Editing a Nanobody Against a Bacterial Phosphotransferase

The surface covered here belongs to phosphoenolpyruvate--glycerone phosphotransferase, a bacterial enzyme, and the chain shown may be only one of its domains. It is a largely helical patch where greasy side chains sit among acidic ones. The binder is a nanobody, a single antibody domain that reaches its target mainly through three loops, CDR1 to CDR3. Structures and outcomes alike are computed, so real binding may turn out differently.

Target sequence: MISFVIVSHSQKLAEGVVELASQVKAETCKIVAAAGVNNPENPIGTDAIKIMQAVEEVFSPDGTIIFVDLGSAILSAETALDLLSSTMAKKVKICYAPLVEGTLSAVVAASAGDSMEAVLAEANSAADVKLSMSI
Starting nanobody: QVQLQESGGGLVQPGGSLRLSCAASGSIISEYITGWYRQPPGKQREWVATILRRGGLLYADSVKGRFAISRDNAKNTVYLQMNDLKPEDTAVYYCNALSRKEYSWGQGTQVTVSS

This is the structural model for those sequences.
């Protein structure tokens, strides 16, 4: 089953996304908030280590997806991937879909047993699906 | 424990070029994620560029297309080629090295772009 790491500049925002996702995910679907980039005086390395540790905690052979909110989180997530073993890194993807809507759509798809490709597709179309439901 | 020494800073006119060097000792630099940061006068330190262990290159938007990071494993050294320098590039430039166990910083080298 696909697992998830939520990365944000705000630790509280990442934890809030995890809380919302936990209301709609399967119990066996693992999701965790990584410590975000909260202090520009902290080097990217510190945030990358925390992201790497979160990925290792929830790692799945079926795949693990990292969601990010902003551009500096992308650098920290890419750095975290480089710190992983080559075997783990091959199973980890960074998703740039909208943090809240993308995560919610992805955990529903993952809970249904969908593949990495299908879960990423649901996440990336999340805003369009939400908009069509409102119409 | 990796130790880092920057060099190659100096005074340059706008539009000029400099090449910074980050020489490593005590460890093999290619086992680290290495990067360049800068601290402009009176501002916080900011990220400039990163070279990943697997060779991927990442740049801040403000330097993309003007700066190039590279690594020479034989010399155990990381470089920052800075072209088309602007007054806003004036800063102390630091390199760092990151592994799962630690990160280390150099002491910095001053770059001044004077109009």
């Amino acid at each position: 089953m696909i697992s998830f790491v939520i990365v944000s500049h705000s630790q509280k925002l990442a934890e809030g996304v995890v809380e919302l996702a936990s209301q709609v995910k399967a119990e066996t679907c693992k999701i965790v908030a990584a410590a975000g980039v909260n202090n520009p005086e902290n080097p990217i390395g510190t945030d990358a280590i925390k992201i790497m540790q979160a990925v290792e905690e929830v790692f799945s052979p079926d795949g693990t997806i990292i969601f990010v909110d902003l551009g500096s989180a992308i650098l920290s997530a890419e750095t975290a991937l480089d710190l992983l073993s080559s075997t783990m890194a091959k199973k980890v993807k960074i998703c740039y879909a909208p943090l809240v809507e993308g995560t919610l759509s992805a955990v529903v798809a993952a809970s249904a047993g969908d593949s990495m490709e299908a879960v990423l597709a649901e996440a990336n179309s999340a805003a369009d699906v939400k908009l069509s439901m409102s119409i | 424990q990796v130790q880092l020494q920057e060099s190659g800073g100096g005074l340059v006119q706008p539009g000029g070029s400099l090449r910074l060097s980050c020489a490593a000792s005590g460890s093999i630099i290619s086992e680290y994620i290495t990067g360049w940061y800068r601290q402009p006068p009176g501002k916080q330190r900011e990220w400039v560029a990163t070279i990943l262990r697997r060779g991927g290159l990442l740049y801040a938007d403000s330097v993309k297309g003007r700066f190039a990071i590279s690594r020479d494993n034989a010399k155990n050294t990381v470089y920052l080629q800075m072209n088309d320098l602007k007054p806003e590039d004036t800063a102390v430039y630091y390199c760092n090295a990151l592994s799962r166990k630690e990160y280390s910083w150099g002491q910095g080298t001053q770059v001044t772009v004077s109009s």

Residues are numbered sequentially along each chain, not by an antibody scheme. In the starting model, the binder's I33 (CDR1) lies against the target's T79, D82 and L83. R53 and R54 (CDR2) both form salt bridges with the target's D82, while R100 (CDR3) pairs with its E56. The binder's W47 and L58 cover the target's L75, and its L98, Y103 and W105 line the stretch from P43 to G45. Each mutant below is compared with the baseline, the best design so far.

1. The first mutant carries two changes, R to G at position 53 in CDR2 and S to F at position 99 in CDR3. R53 holds the target's D82 through a salt bridge and hydrogen bonds, while S99 only grazes I49 and L83. Together the changes are predicted to weaken binding greatly, and the baseline stays. The model finds no reliable placement for either new residue. Glycine has no charge to offer D82, which may contribute, but the pair cannot be separated.

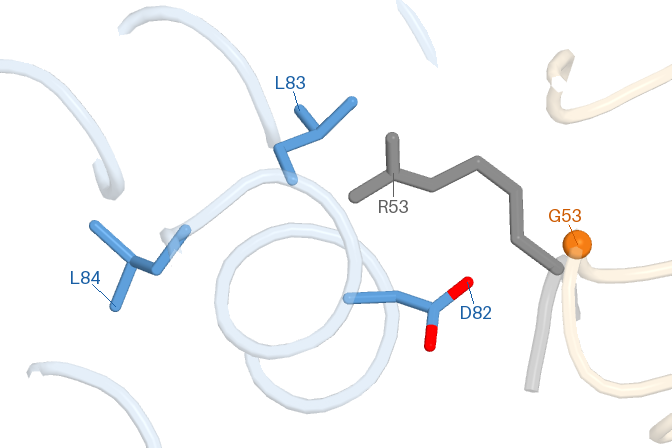
R to G at position 53, near the target's D82, L83 and L84; the old side chain is gray, the new one orange and the target's residues blue. In every panel, a dashed line is a polar contact in that particular model; some don't hold up in repeat predictions, and the text doesn't count them.

2. Next comes I to L at position 33 in CDR1, where isoleucine rests on the target's T79, D82 and L83. The change is computed to be strongly unfavorable, so the baseline is kept. Leucine is just as greasy and the same size, but branches differently, so shape may matter here. With no dependable pose for L33, the contacts cannot confirm this.

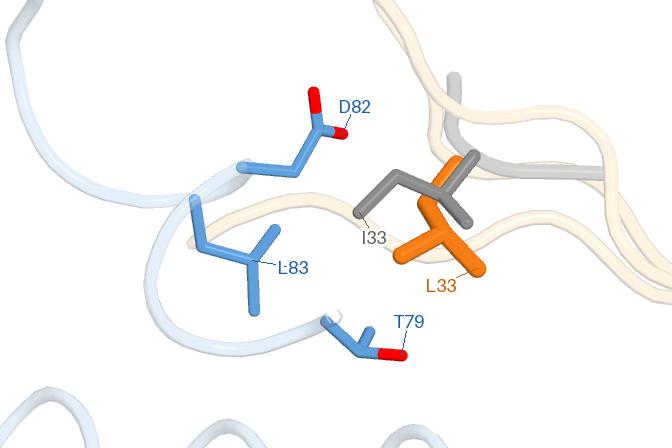
I to L at position 33, with the target's T79, D82 and L83.

3. This mutant has L to F at position 52 in CDR2. The leucine touches only D82 on the target. Predicted affinity rises, and F52 joins the baseline. The phenylalanine now reaches E78 and T79 as well as D82, probably because its larger aromatic ring covers more of the surface.

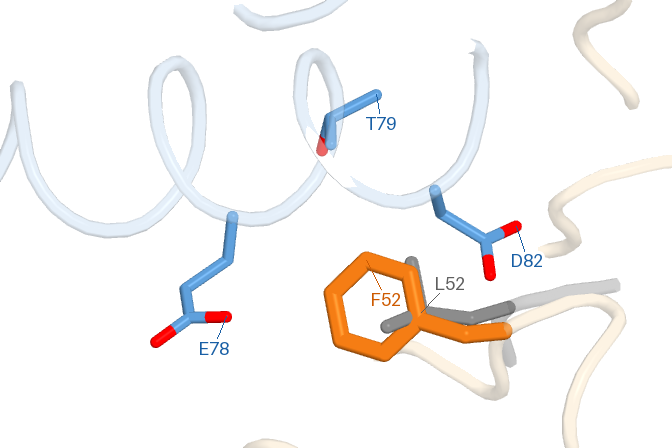
L to F at position 52, with the target's E78, T79 and D82.

4. At position 98 in CDR3, the change is L to N. The leucine lies against the target's G45. Predicted affinity falls sharply, and the baseline is unchanged. N98 gains a hydrogen bond to the target's N42, but elsewhere I33 loses T79 and R54 loses its hydrogen bond to the backbone of L84. A likely reason is that a polar side chain gives up greasy contact that one new hydrogen bond does not repay.

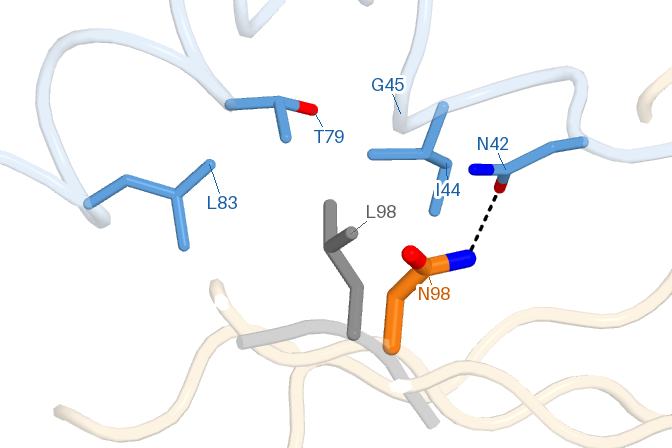
L to N at position 98, with the target's N42, I44, G45, T79 and L83.

5. Two CDR2 changes are made together: F to Q at position 52 and R to M at position 54. F52 covers the target's E78, T79 and D82. R54 forms a salt bridge with D82 and hydrogen bonds to S86 and to the backbone of D82 and L84. The predicted effect is strongly negative, and neither change is kept. The model is unsure where both new residues sit. The mutant loses an aromatic ring and a positive charge at once, and either loss could be responsible.

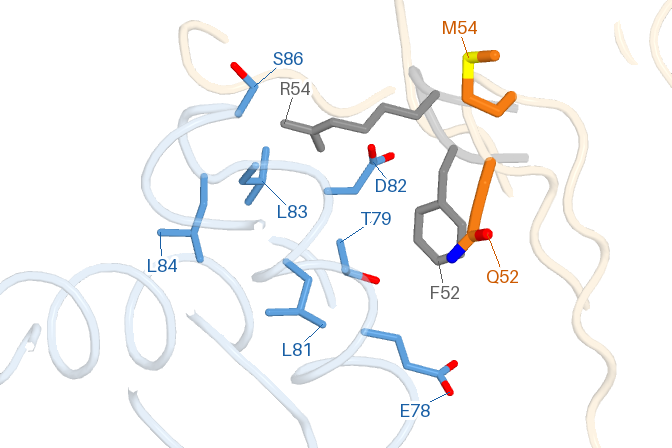
F to Q at position 52 and R to M at position 54, with target residues including E78, T79, D82, L84 and S86.

6. Position 52 is changed again, this time from F to Y, which adds a hydroxyl group to the ring resting on E78, T79 and D82. This is predicted to diminish binding, and F52 remains in the baseline. Y52 keeps all three contacts and adds a hydrogen bond to T79, while the binder's Y103 comes to rest on G45. These contacts do not explain the loss; one possibility is that the hydroxyl pays a cost for leaving water.

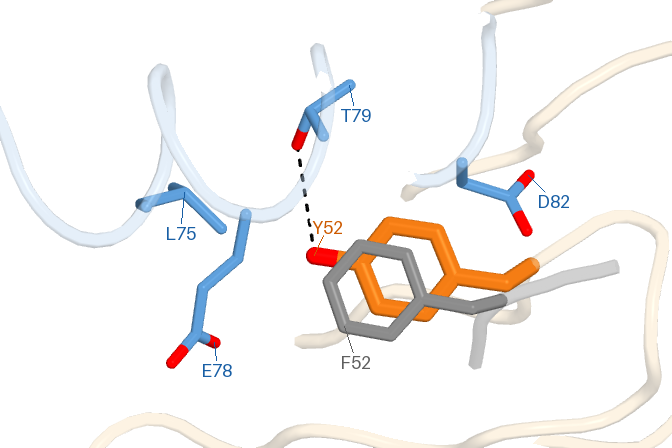
F to Y at position 52, with the target's L75, E78, T79 and D82.

7. The next change is R to H at position 54, again removing the arginine that bridges to D82 and hydrogen-bonds to S86 and to the backbone of D82 and L84. Predicted affinity is essentially unchanged, so the baseline stands. H54 does no more than brush D82, a surprisingly small price for so many lost contacts. Perhaps the neighboring R53 still supplies enough positive charge for D82.

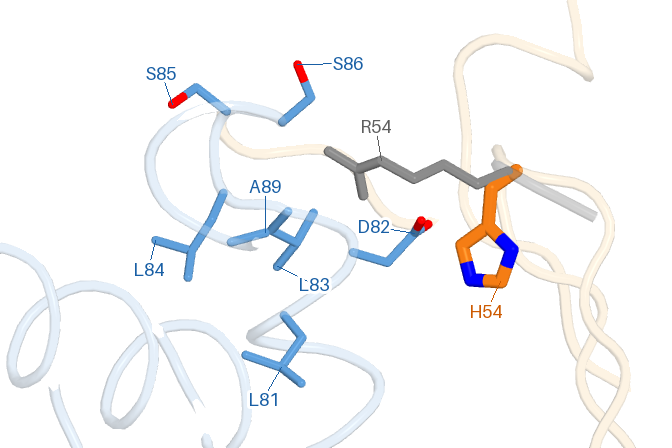
R to H at position 54, with target residues including D82, L83, L84 and S86.

8. This mutant pairs F to N at position 52 with L to D at position 58, both in CDR2. F52 spans the target's E78, T79 and D82, and L58 sits on L75. Together they are computed to be highly unfavorable, and the baseline is retained. Neither new residue is placed with confidence. Aspartate puts a negative charge where a greasy residue met L75, on a surface that is already acidic. That may hurt, but losing the ring at position 52 may hurt too.

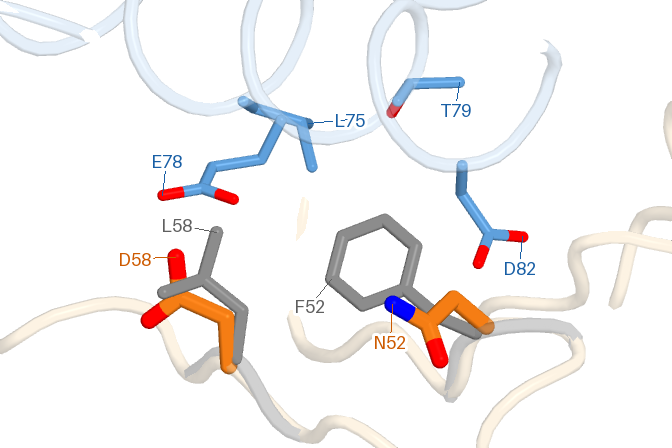
F to N at position 52 and L to D at position 58, laid onto the earlier design's pose, with the target's L75, E78, T79 and D82.

9. In CDR3, Y is changed to Q at position 103. In the current baseline this tyrosine has no lasting contact with the target. The change is predicted to strengthen binding, and Q103 is carried forward. Its side chain hydrogen-bonds to the backbone of the target's I44, and the binder's W105 now rests on I44 too. The gain plausibly comes from a polar amide finding a partner where the tyrosine had none.

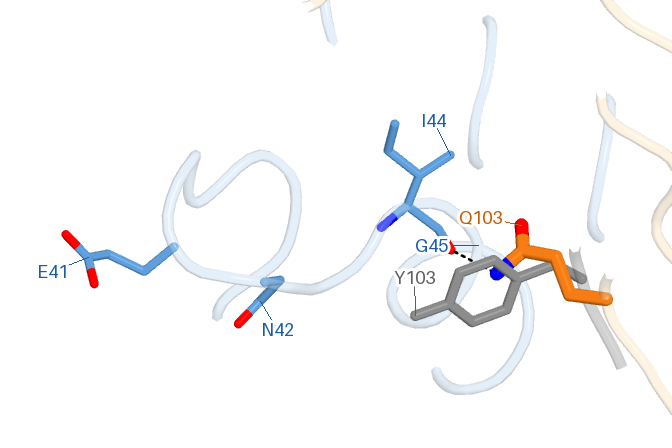
Y to Q at position 103, with the target's E41, N42, I44 and G45.

10. I to L at position 33 returns, now on a baseline with F52 and Q103. The isoleucine still touches T79, D82 and L83. Predicted affinity falls, though less steeply than when this change was made in the starting design, and I33 stays. L33 keeps T79 and D82 but loses L83, while R54 gains a hydrogen bond to the backbone of L81. The different branching of leucine may fit less well against L83.

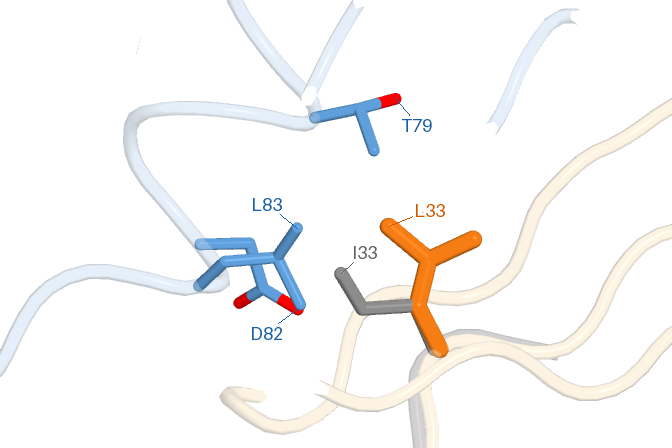
I to L at position 33 in the updated baseline, with the target's T79, D82 and L83.

11. Two neighboring CDR3 residues change together, L to E at position 98 and S to D at position 99. Both make only light contact, L98 with the target's G45 and T79, S99 with L83. The predicted effect is strongly negative, and the baseline holds. No trustworthy pose emerges for either residue. Two added negative charges probably suit this partly acidic, partly greasy surface badly, though their separate effects are unknown.

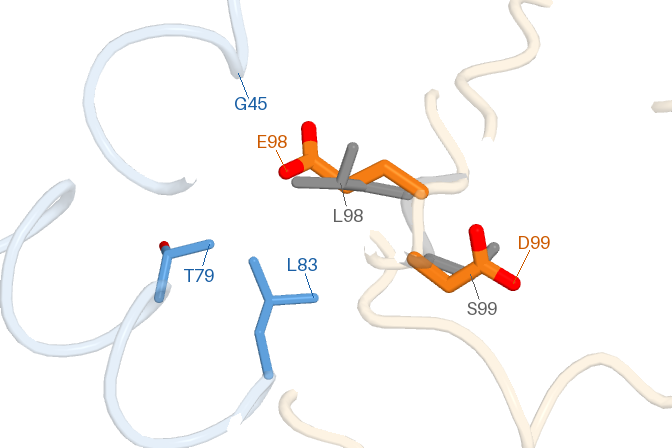
L to E at position 98 and S to D at position 99, laid onto the earlier design's pose, with the target's G45, T79 and L83.

12. The next pair is I to V at position 33 and L to M at position 58. I33 touches T79, D82 and L83, and L58 covers L75. Together they are predicted to boost binding, and both enter the baseline. V33 keeps all three contacts, while M58 holds L75 and adds E78, perhaps because methionine is longer and more flexible. R53 also gains L83. In exchange, R100 loses L83, W105 loses I44, and Q103 loses its hydrogen bond to I44. The credit cannot be divided between the two changes.

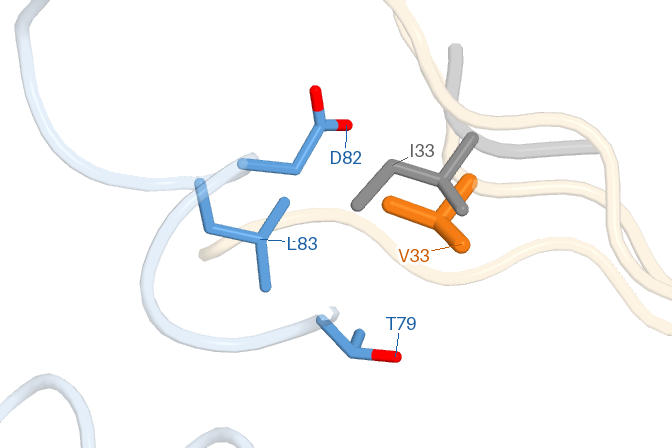
I to V at position 33, with the target's T79, D82 and L83.

13. Position 33 is then changed from V to H, replacing a small greasy side chain that lies on T79, D82 and L83. This is computed to be unfavorable, and V33 is kept. H33 hydrogen-bonds to T79 and still touches D82, but L83 is lost. Nearby, F52 loses T79, and R53 loses both L83 and its salt bridge with D82. A bulkier, more polar ring seems to suit this greasy spot less well.

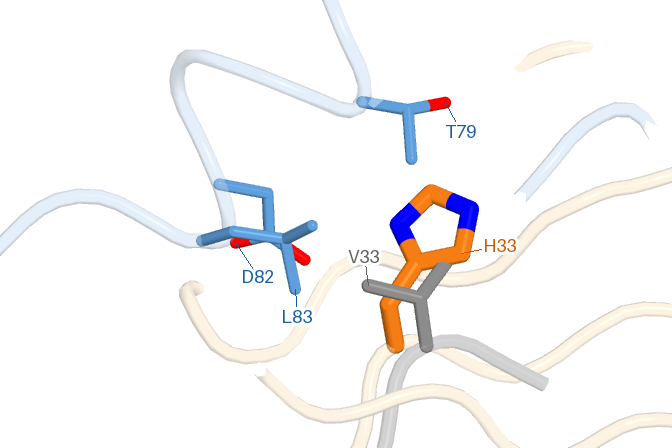
V to H at position 33, with the target's T79, D82 and L83.

14. Here L becomes N at position 98 and S becomes G at position 99. In this baseline L98 rests on the target's I49 and L83, which S99 merely skims. Predicted affinity drops steeply, and the baseline is untouched. Neither new residue has a pose worth reading. Asparagine's polarity is a likely contributor, since the same change also did badly alone, but the glycine's share is unknown.

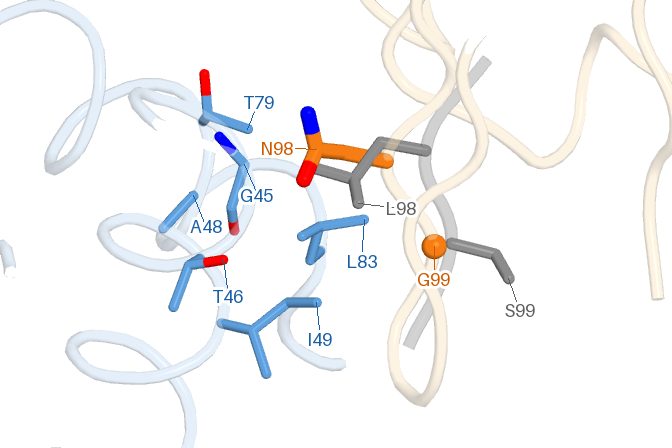
L to N at position 98 and S to G at position 99, with target residues including G45, I49, T79 and L83.

15. The change is R to H at position 53. The arginine forms a salt bridge with D82, hydrogen-bonds to the backbone of D82 and L83, and lies against both. Its own backbone also bonds to D82. The change is predicted to weaken binding, and R53 stays. H53 keeps hydrogen bonds and contact with D82, but the salt bridge and L83 are gone. Histidine is shorter and usually uncharged, which probably makes it a poorer partner for an acidic residue.

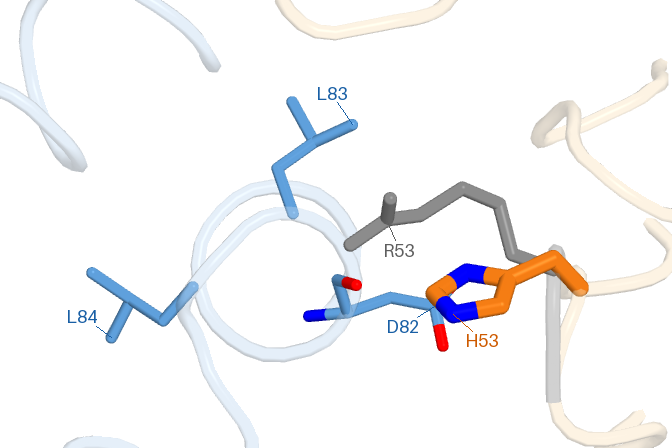
R to H at position 53, with the target's D82, L83 and L84.

The best design is therefore the one that carries V33, F52, M58 and Q103. It is predicted to bind far better than the starting nanobody, with moderate confidence in the modelled interface.

Best design: QVQLQESGGGLVQPGGSLRLSCAASGSIISEYVTGWYRQPPGKQREWVATIFRRGGLMYADSVKGRFAISRDNAKNTVYLQMNDLKPEDTAVYYCNALSRKEQSWGQGTQVTVSS

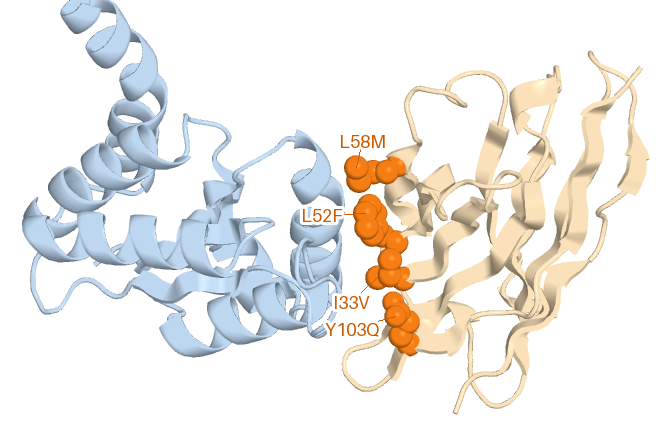
The whole final complex, with the target pale blue, the binder pale orange and the side chains that differ from the start shown as orange spheres.

What does this target want from a binder? The predictions favor a greasy core flanked by positive charge. Position 52 wants phenylalanine, which outdoes both leucine and tyrosine; the polar replacements failed too, though only in pairs. Position 33 wants a compact side chain branched like valine or isoleucine, not leucine or histidine. Position 98 should stay leucine, since asparagine alone is costly and glutamate fails alongside a second change. Position 58 suits a greasy residue, with methionine promising but tested only together with V33.

Arginine at position 53 serves D82 better than histidine does. Position 54 appears more forgiving, as histidine there changes little. R100, never varied, pairs with E56 and is sensibly left alone. Glutamine at position 103 helps, although its hydrogen bond is absent from the final model, so the reason remains uncertain. Position 99 was never changed alone and stays an open question. Above all, the predictions advise against putting polar or negatively charged residues where greasy ones meet this acidic surface.